The target was a bacterial HTH arsR-type domain-containing protein: MRLGPLLQAFGDPLRQHIVRRLAADGEAGCGDIDLPVTRATGSYHFRVLRQAGWTHTRRIGRERYISLRREDLETRFPGLLTALLKAADEDAA

The starting design was a 91-residue minibinder: GSYIEIRIEIGGKTVYIYIYRNGKPSYEVSSSDLSEDDVEDVIDIYYDLLDILEEAGLSVSDPEAEDALEDYAEEMSRLTPITLRIVRRAV

Folding the sequences together gives this model.
Amino acid sequence: MRLGPLLQAFGDPLRQHIVRRLAADGEAGCGDIDLPVTRATGSYHFRVLRQAGWTHTRRIGRERYISLRREDLETRFPGLLTALLKAADEDAA
Amino acid sequence: GSYIEIRIEIGGKTVYIYIYRNGKPSYEVSSSDLSEDDVEDVIDIYYDLLDILEEAGLSVSDPEAEDALEDYAEEMSRLTPITLRIVRRAV
Repeated sequence: MRLGPLLQAFGDPLRQHIVRRLAADGEAGCGDIDLPVTRATGSYHFRVLRQAGWTHTRRIGRERYISLRREDLETRFPGLLTALLKAADEDAA
Repeated sequence: GSYIEIRIEIGGKTVYIYIYRNGKPSYEVSSSDLSEDDVEDVIDIYYDLLDILEEAGLSVSDPEAEDALEDYAEEMSRLTPITLRIVRRAV
């Protein structure tokens, strides 16, 4: 994973919401993440996070379960997740 | 019988997937050397299209099925480098 793509993926408020939810609650089914968007737009956001290296997708039949690549993120960029979520919370206020 | 053909341009390659009325939901790409990420995208697109038809109460036999999928195809092509072309064919 590379810093540039990670930061670009995190710049969008909906993707910040997804990352925050996964950080707080752990692995979630795609349908359990409440996004006020179309199906195509939702799939787009999950794709951006996956390709940037934020998330891993576990597929069971038609269901997708998404989790943060927390260990990989911390190994590669110690403390980055916590700092970004804190900054995003302050920016959203 | 009727089916829907989806032509997907992804990763510099062209991939075809098909939705049949009574076929098992499955990913079948016979001739492409796609990356693991690109394969995941193709599978996601396939199931998104199935879900759209199911939610609309449509099958591939319905003339409206192609139109029901066009908004997804246009939006995905706008948001990503992936281009979708959807055609319903009747035999």

The target's site was rich in arginine. Thr38 lay in a loop, followed by a helix bearing Arg39, Ala40, Thr41, Ser43, Tyr44, Arg47, Arg50 and Gln51. Nearby, Arg59 and Arg64 sat on strands, with Arg62 in the loop between them. The binder faced the arginines with its acidic first helix, while its second helix met the stretch from Thr38 to Tyr44.

All structures and outcomes here were computed, with each change judged from a model's assessment of the interface rather than by experiment. Every variant was built on and compared with the incumbent, the best design so far. Substitutions were always in the binder, and the residues they touched belong to the target.

The first variant, I52E + Y72M, changed Ile52 in the first helix, which rested against Arg39, and Tyr72 in the second, which lay on Arg39 and Ala40. It was far less likely to bind, by the model. Glu52 formed a salt bridge with Arg39 and Met72 kept the tyrosine's partners, so the new ion pair may have been poor compensation for a broad aromatic surface.

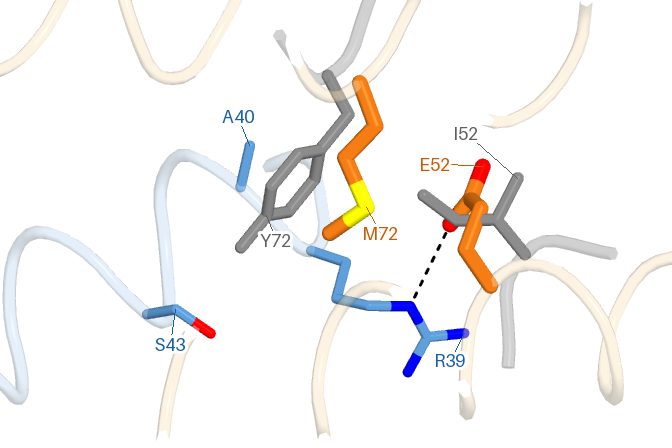
Y72M and I52E near target Arg39, Ala40 and Ser43, with old side chains gray, new ones orange and target residues blue. Throughout, dashed lines are the polar contacts of just the one model drawn; the text counts only contacts that most of the models share.

I52W + P81E replaced the same isoleucine along with Pro81, a loop residue that grazed Arg47. The pair was predicted to diminish binding. Trp52 still leaned on Arg39, Glu81 found no lasting partner, and the binder's Met76 left Ala40. Either the indole's bulk or a loop loosened by losing proline could have been responsible.

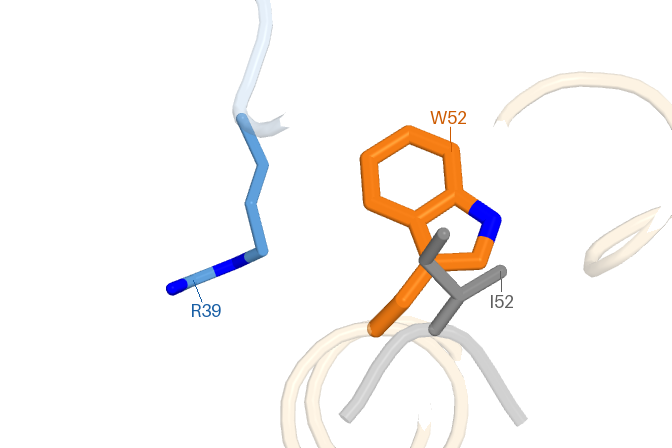
I52W beside target Arg39.

In D51Y + E75G, the first helix gave up Asp51, which bridged to Arg39 and Arg62. The second gave up Glu75, which hydrogen-bonded to Thr38 and Thr41 and lay against Ala40. Binding became less likely, by the model. Tyr51 touched Arg39 without pairing charges, and Gly75 scarcely reached Ala40. Glycine cannot make side-chain hydrogen bonds and tends to destabilize helices, both plausible costs.

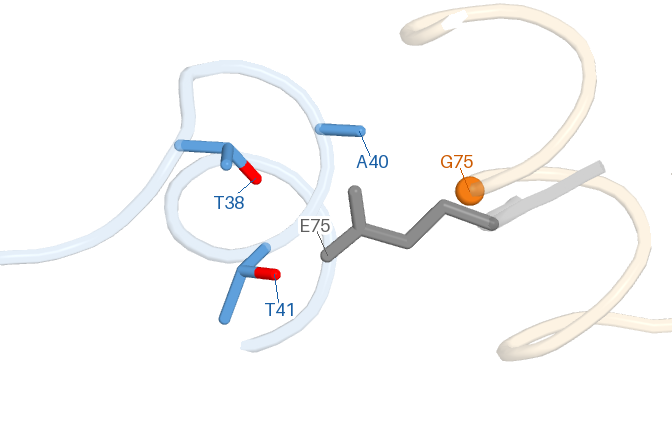
E75G with target Thr38, Ala40 and Thr41.

L50S + E75D shortened that glutamate and replaced the first helix's Leu50, which only brushed Arg62. Predicted binding declined. Ser50 made no stable contact, while Asp75 kept the hydrogen bond to Thr38 but missed Thr41. Spanning both threonines appeared to need glutamate's extra methylene.

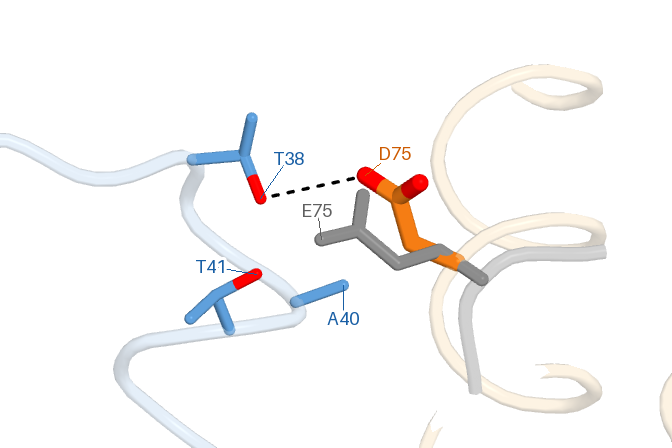
E75D with target Thr38, Ala40 and Thr41.

E40L + L49S altered two first-helix residues: Glu40, paired with Arg59, and Leu49, which had no regular target contact. The model found this variant about as likely to bind, and the incumbent stayed. Leu40 settled against Arg59, and Ser49 remained out of contact. Arginine has a hydrocarbon stem as well as a charged tip, so nonpolar contact may have substituted for the salt bridge.

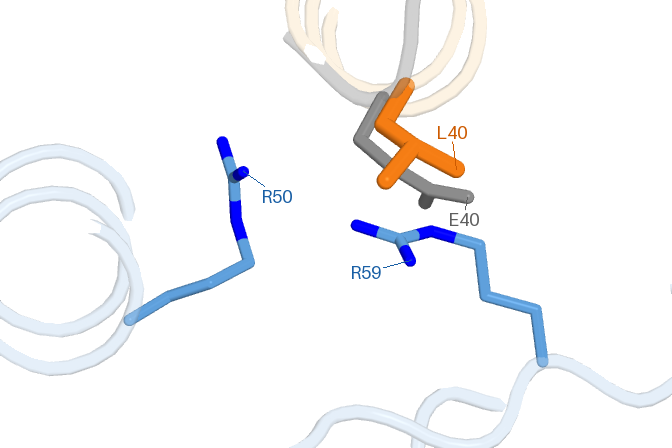
E40L near target Arg50 and Arg59.

D41E + D48S changed two aspartates of the first helix. Asp41 bridged to Arg47 and Arg50 and hydrogen-bonded to Gln51, while Asp48 lay against Arg39, hydrogen-bonded to Ser43 and paired with Arg64. The change was predicted to diminish binding sharply. Glu41 retained its salt bridges but lost Gln51, and Ser48 hardly reached Arg39 or Ser43. Removing a carboxylate that linked the target's helix and strand was a likely cause, though not an isolated one.

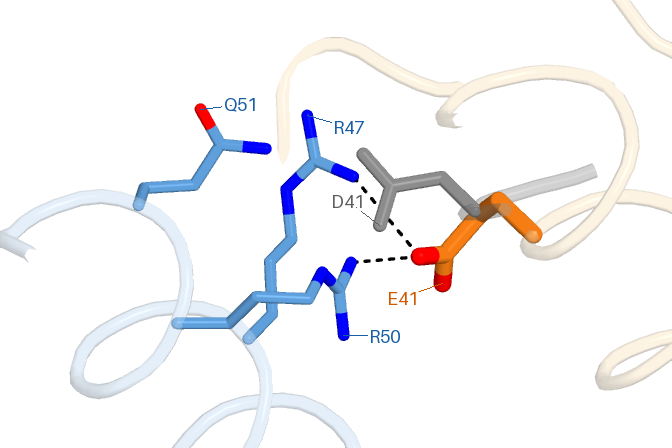
D41E with target Arg47, Arg50 and Gln51.

E75D + L79E, both in the second helix, changed the threonine-binding glutamate and Leu79, which nestled against Thr41 and Tyr44. The variant was much less likely to bind, by the model. Asp75 touched Thr38 without hydrogen bonding, and Glu79 only skimmed Thr41. A charged side chain probably suited the face of the target's Tyr44 poorly.

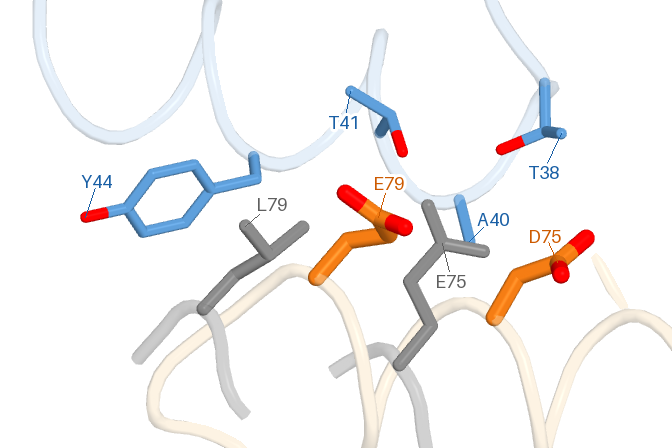
E75D and L79E with target Thr38, Ala40, Thr41 and Tyr44.

I43Y + Y47S replaced Ile43, which lay on Arg59, and Tyr47, a helical turn away, which lay on Arg62. Together they were predicted to boost binding, and this variant became the incumbent. Tyr43 kept the Arg59 contact, and Ser47 lightly touched Arg62 and Arg64. An aromatic ring can lie favorably against arginine, and serine may have relieved crowding, but their contributions could not be separated.

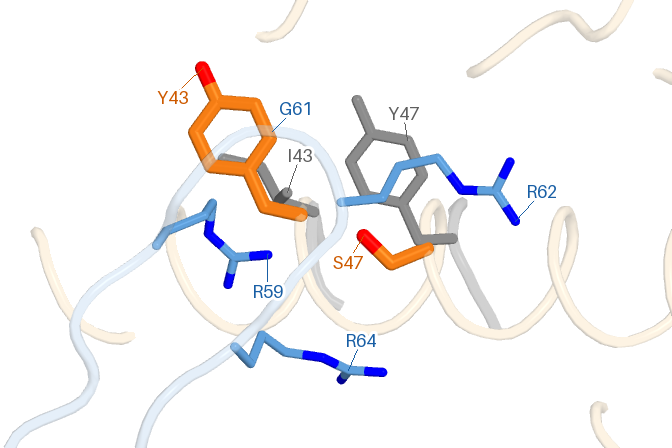
Y47S and I43Y near target Arg59, Arg62 and Arg64.

D41E + Y43D lengthened the aspartate facing Arg47 and Arg50 and removed the new tyrosine from Arg59. By the model, the chance of binding fell. Glu41 preserved the aspartate's contacts, but Asp43 engaged nothing consistently. Position 43 seemed to need a side chain able to cover Arg59 more than it needed negative charge.

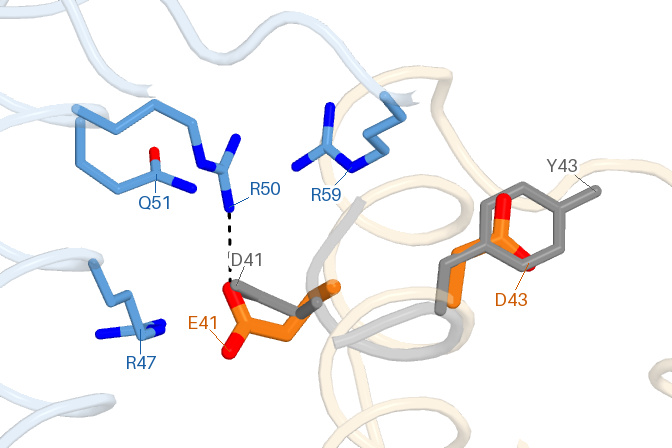
D41E and Y43D with target Arg47, Arg50, Gln51 and Arg59.

D44E + L79F enlarged the first helix's Asp44, salt-bridged to Arg50, Arg59 and Arg64, and the leucine against Thr41 and Tyr44. Predicted binding dropped steeply. The model could not place this binder reliably, so no new contacts could be read. Both substitutions preserved chemical character, suggesting that at least one position had little room to spare.

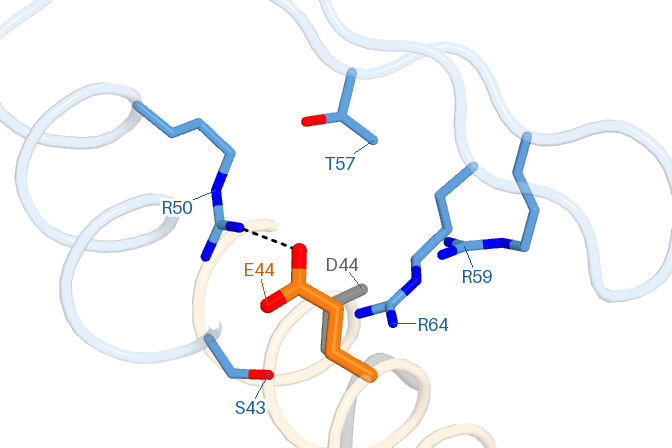
D44E among target Ser43, Arg50, Arg59 and Arg64.

D48Q + L79V neutralized the aspartate between Arg39, Ser43 and Arg64 and shortened the leucine on Thr41 and Tyr44. This combination was less likely to bind, by the model. Gln48 hydrogen-bonded to Arg39 but let go of Ser43 and Arg64, while Val79 barely met Ala40 and Tyr44. The amide apparently could not reproduce the carboxylate's network, and valine probably lacked reach.

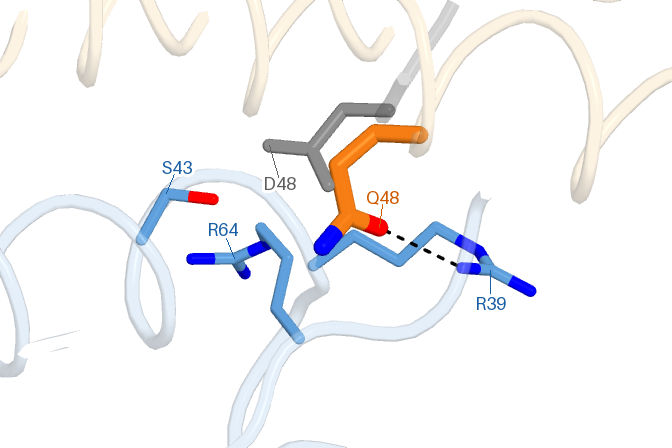
D48Q with target Arg39, Ser43 and Arg64.

E40R + E55T removed first-helix glutamates that paired with Arg59 and Arg39, respectively. The substitutions were predicted to diminish binding. The binder's new Arg40 lay close to the target's Arg50, and Thr55 had no stable partner. Repulsion between like charges probably added to the loss of the salt bridges.

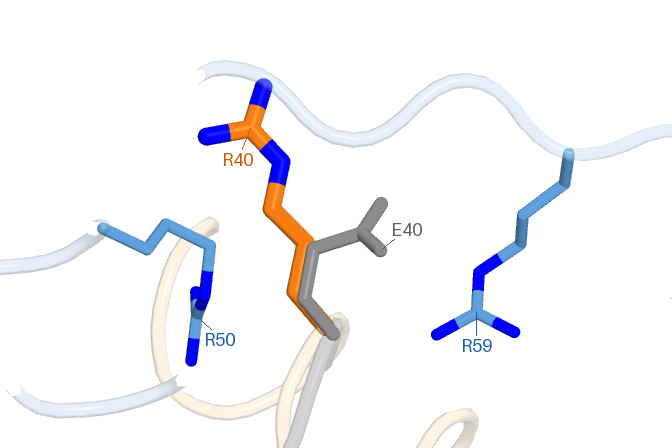
E40R near target Arg50 and Arg59.

D48Y + I82Y put tyrosines in place of the aspartate contacting Arg39, Ser43 and Arg64 and of Ile82, a loop residue at the fringe of Arg47. Binding was far less likely, by the model, and no dependable arrangement of the complex emerged. A bulky neutral ring may not have fitted the polar niche of Asp48, although Tyr82 could also have contributed.

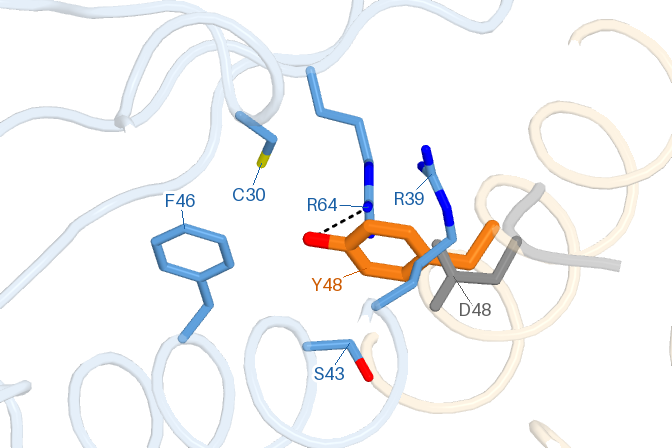
D48Y near target Arg39, Ser43, Phe46 and Arg64.

E40L + D51G took away the glutamate paired with Arg59 and the aspartate paired with Arg39 and Arg62. Predicted binding was essentially unchanged, so the incumbent stood. Leu40 lay among Arg50, Thr57, Arg59 and Arg64, while Gly51 merely grazed Arg39. The leucine's broad contact may have offset the lost ion pairs, which included those from the binder's Asp44 to Arg59 and Asp48 to Arg64.

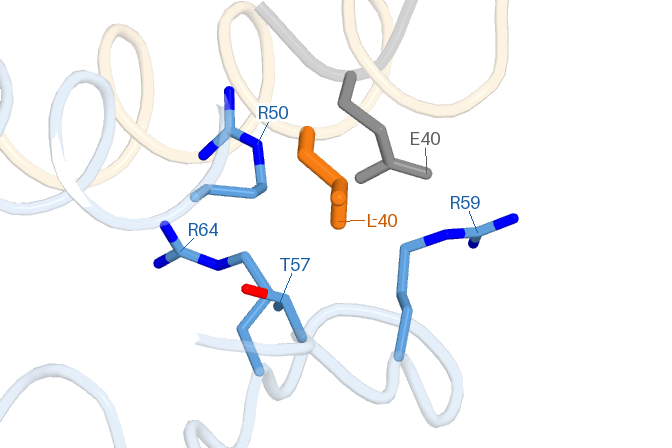
E40L among target Arg50, Thr57, Arg59 and Arg64.

S47E + Y72L changed the serine at the edge of Arg62 and Arg64 and the tyrosine covering Arg39 and Ala40. This was predicted to diminish binding greatly. The binder's placement was too uncertain for contacts to explain the result. Still, methionine and leucine at position 72 had now both accompanied large setbacks, hinting that the ring mattered.

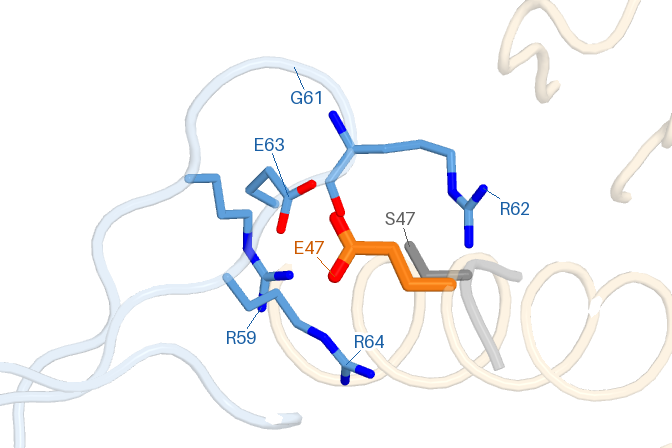
S47E near target Arg59, Arg62, Glu63 and Arg64.

I52T + M76Y replaced the isoleucine against Arg39 and the second helix's Met76, which rested on Ala40. The variant was more likely to bind, by the model, and became the incumbent. Thr52 barely touched Arg39, and Tyr76 lay against Ser43. Elsewhere, the binder's Asp44 gained a backbone hydrogen bond with Arg64 and Asp51 a salt bridge to it, though Asp44 lost Arg50. A smaller residue at 52 and a larger one at 76 may together have seated the helices better.

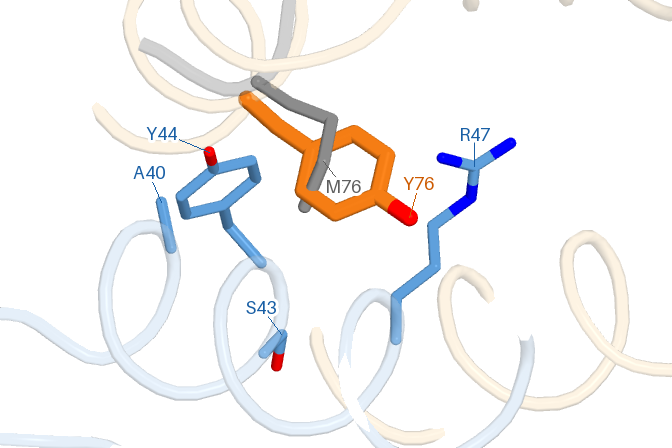
M76Y with target Ala40, Ser43, Tyr44 and Arg47.

The best design overall carried I43Y + Y47S + I52T + M76Y, had a confidently modelled interface and was more likely to bind than the start, by the model: GSYIEIRIEIGGKTVYIYIYRNGKPSYEVSSSDLSEDDVEDVYDIYSDLLDTLEEAGLSVSDPEAEDALEDYAEEYSRLTPITLRIVRRAV

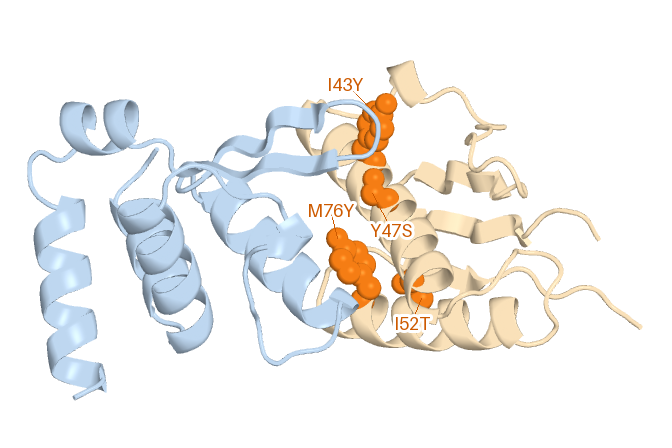
The final complex, with the target pale blue, the binder pale orange and side chains differing from the start as orange spheres.

Because substitutions came in pairs, each positional lesson remained an inference. On the binder's first helix, the predictions favored short carboxylates among the target's arginines: Asp41 for Arg47 and Arg50, Asp44 for Arg59 and Arg64, and Asp48 for Arg39, Ser43 and Arg64. Asp37, Asp51, Glu54 and Glu55 extended that acidic face, though Asp51 seemed more dispensable and position 40 accepted glutamate or leucine. Tyrosine at 43 over Arg59, with small polar residues at 47 and 52, completed the preferred arrangement.

On the second helix, the predictions favored shape and reach: Tyr72 over Arg39 and Ala40, Glu75 spanning Thr38 and Thr41, Tyr76 against Ser43, and Leu79 on Thr41 and Tyr44. They weighed against positive charge near the target's Arg50, lengthening the binder's Asp41 or Asp44, neutralizing Asp48, shortening Glu75, removing the ring at 72, and resizing or charging Leu79. Even on this strongly positive surface, added acids brought no predicted gain in the variants tried, and the better designs kept the existing ones while adjusting the side chains around them.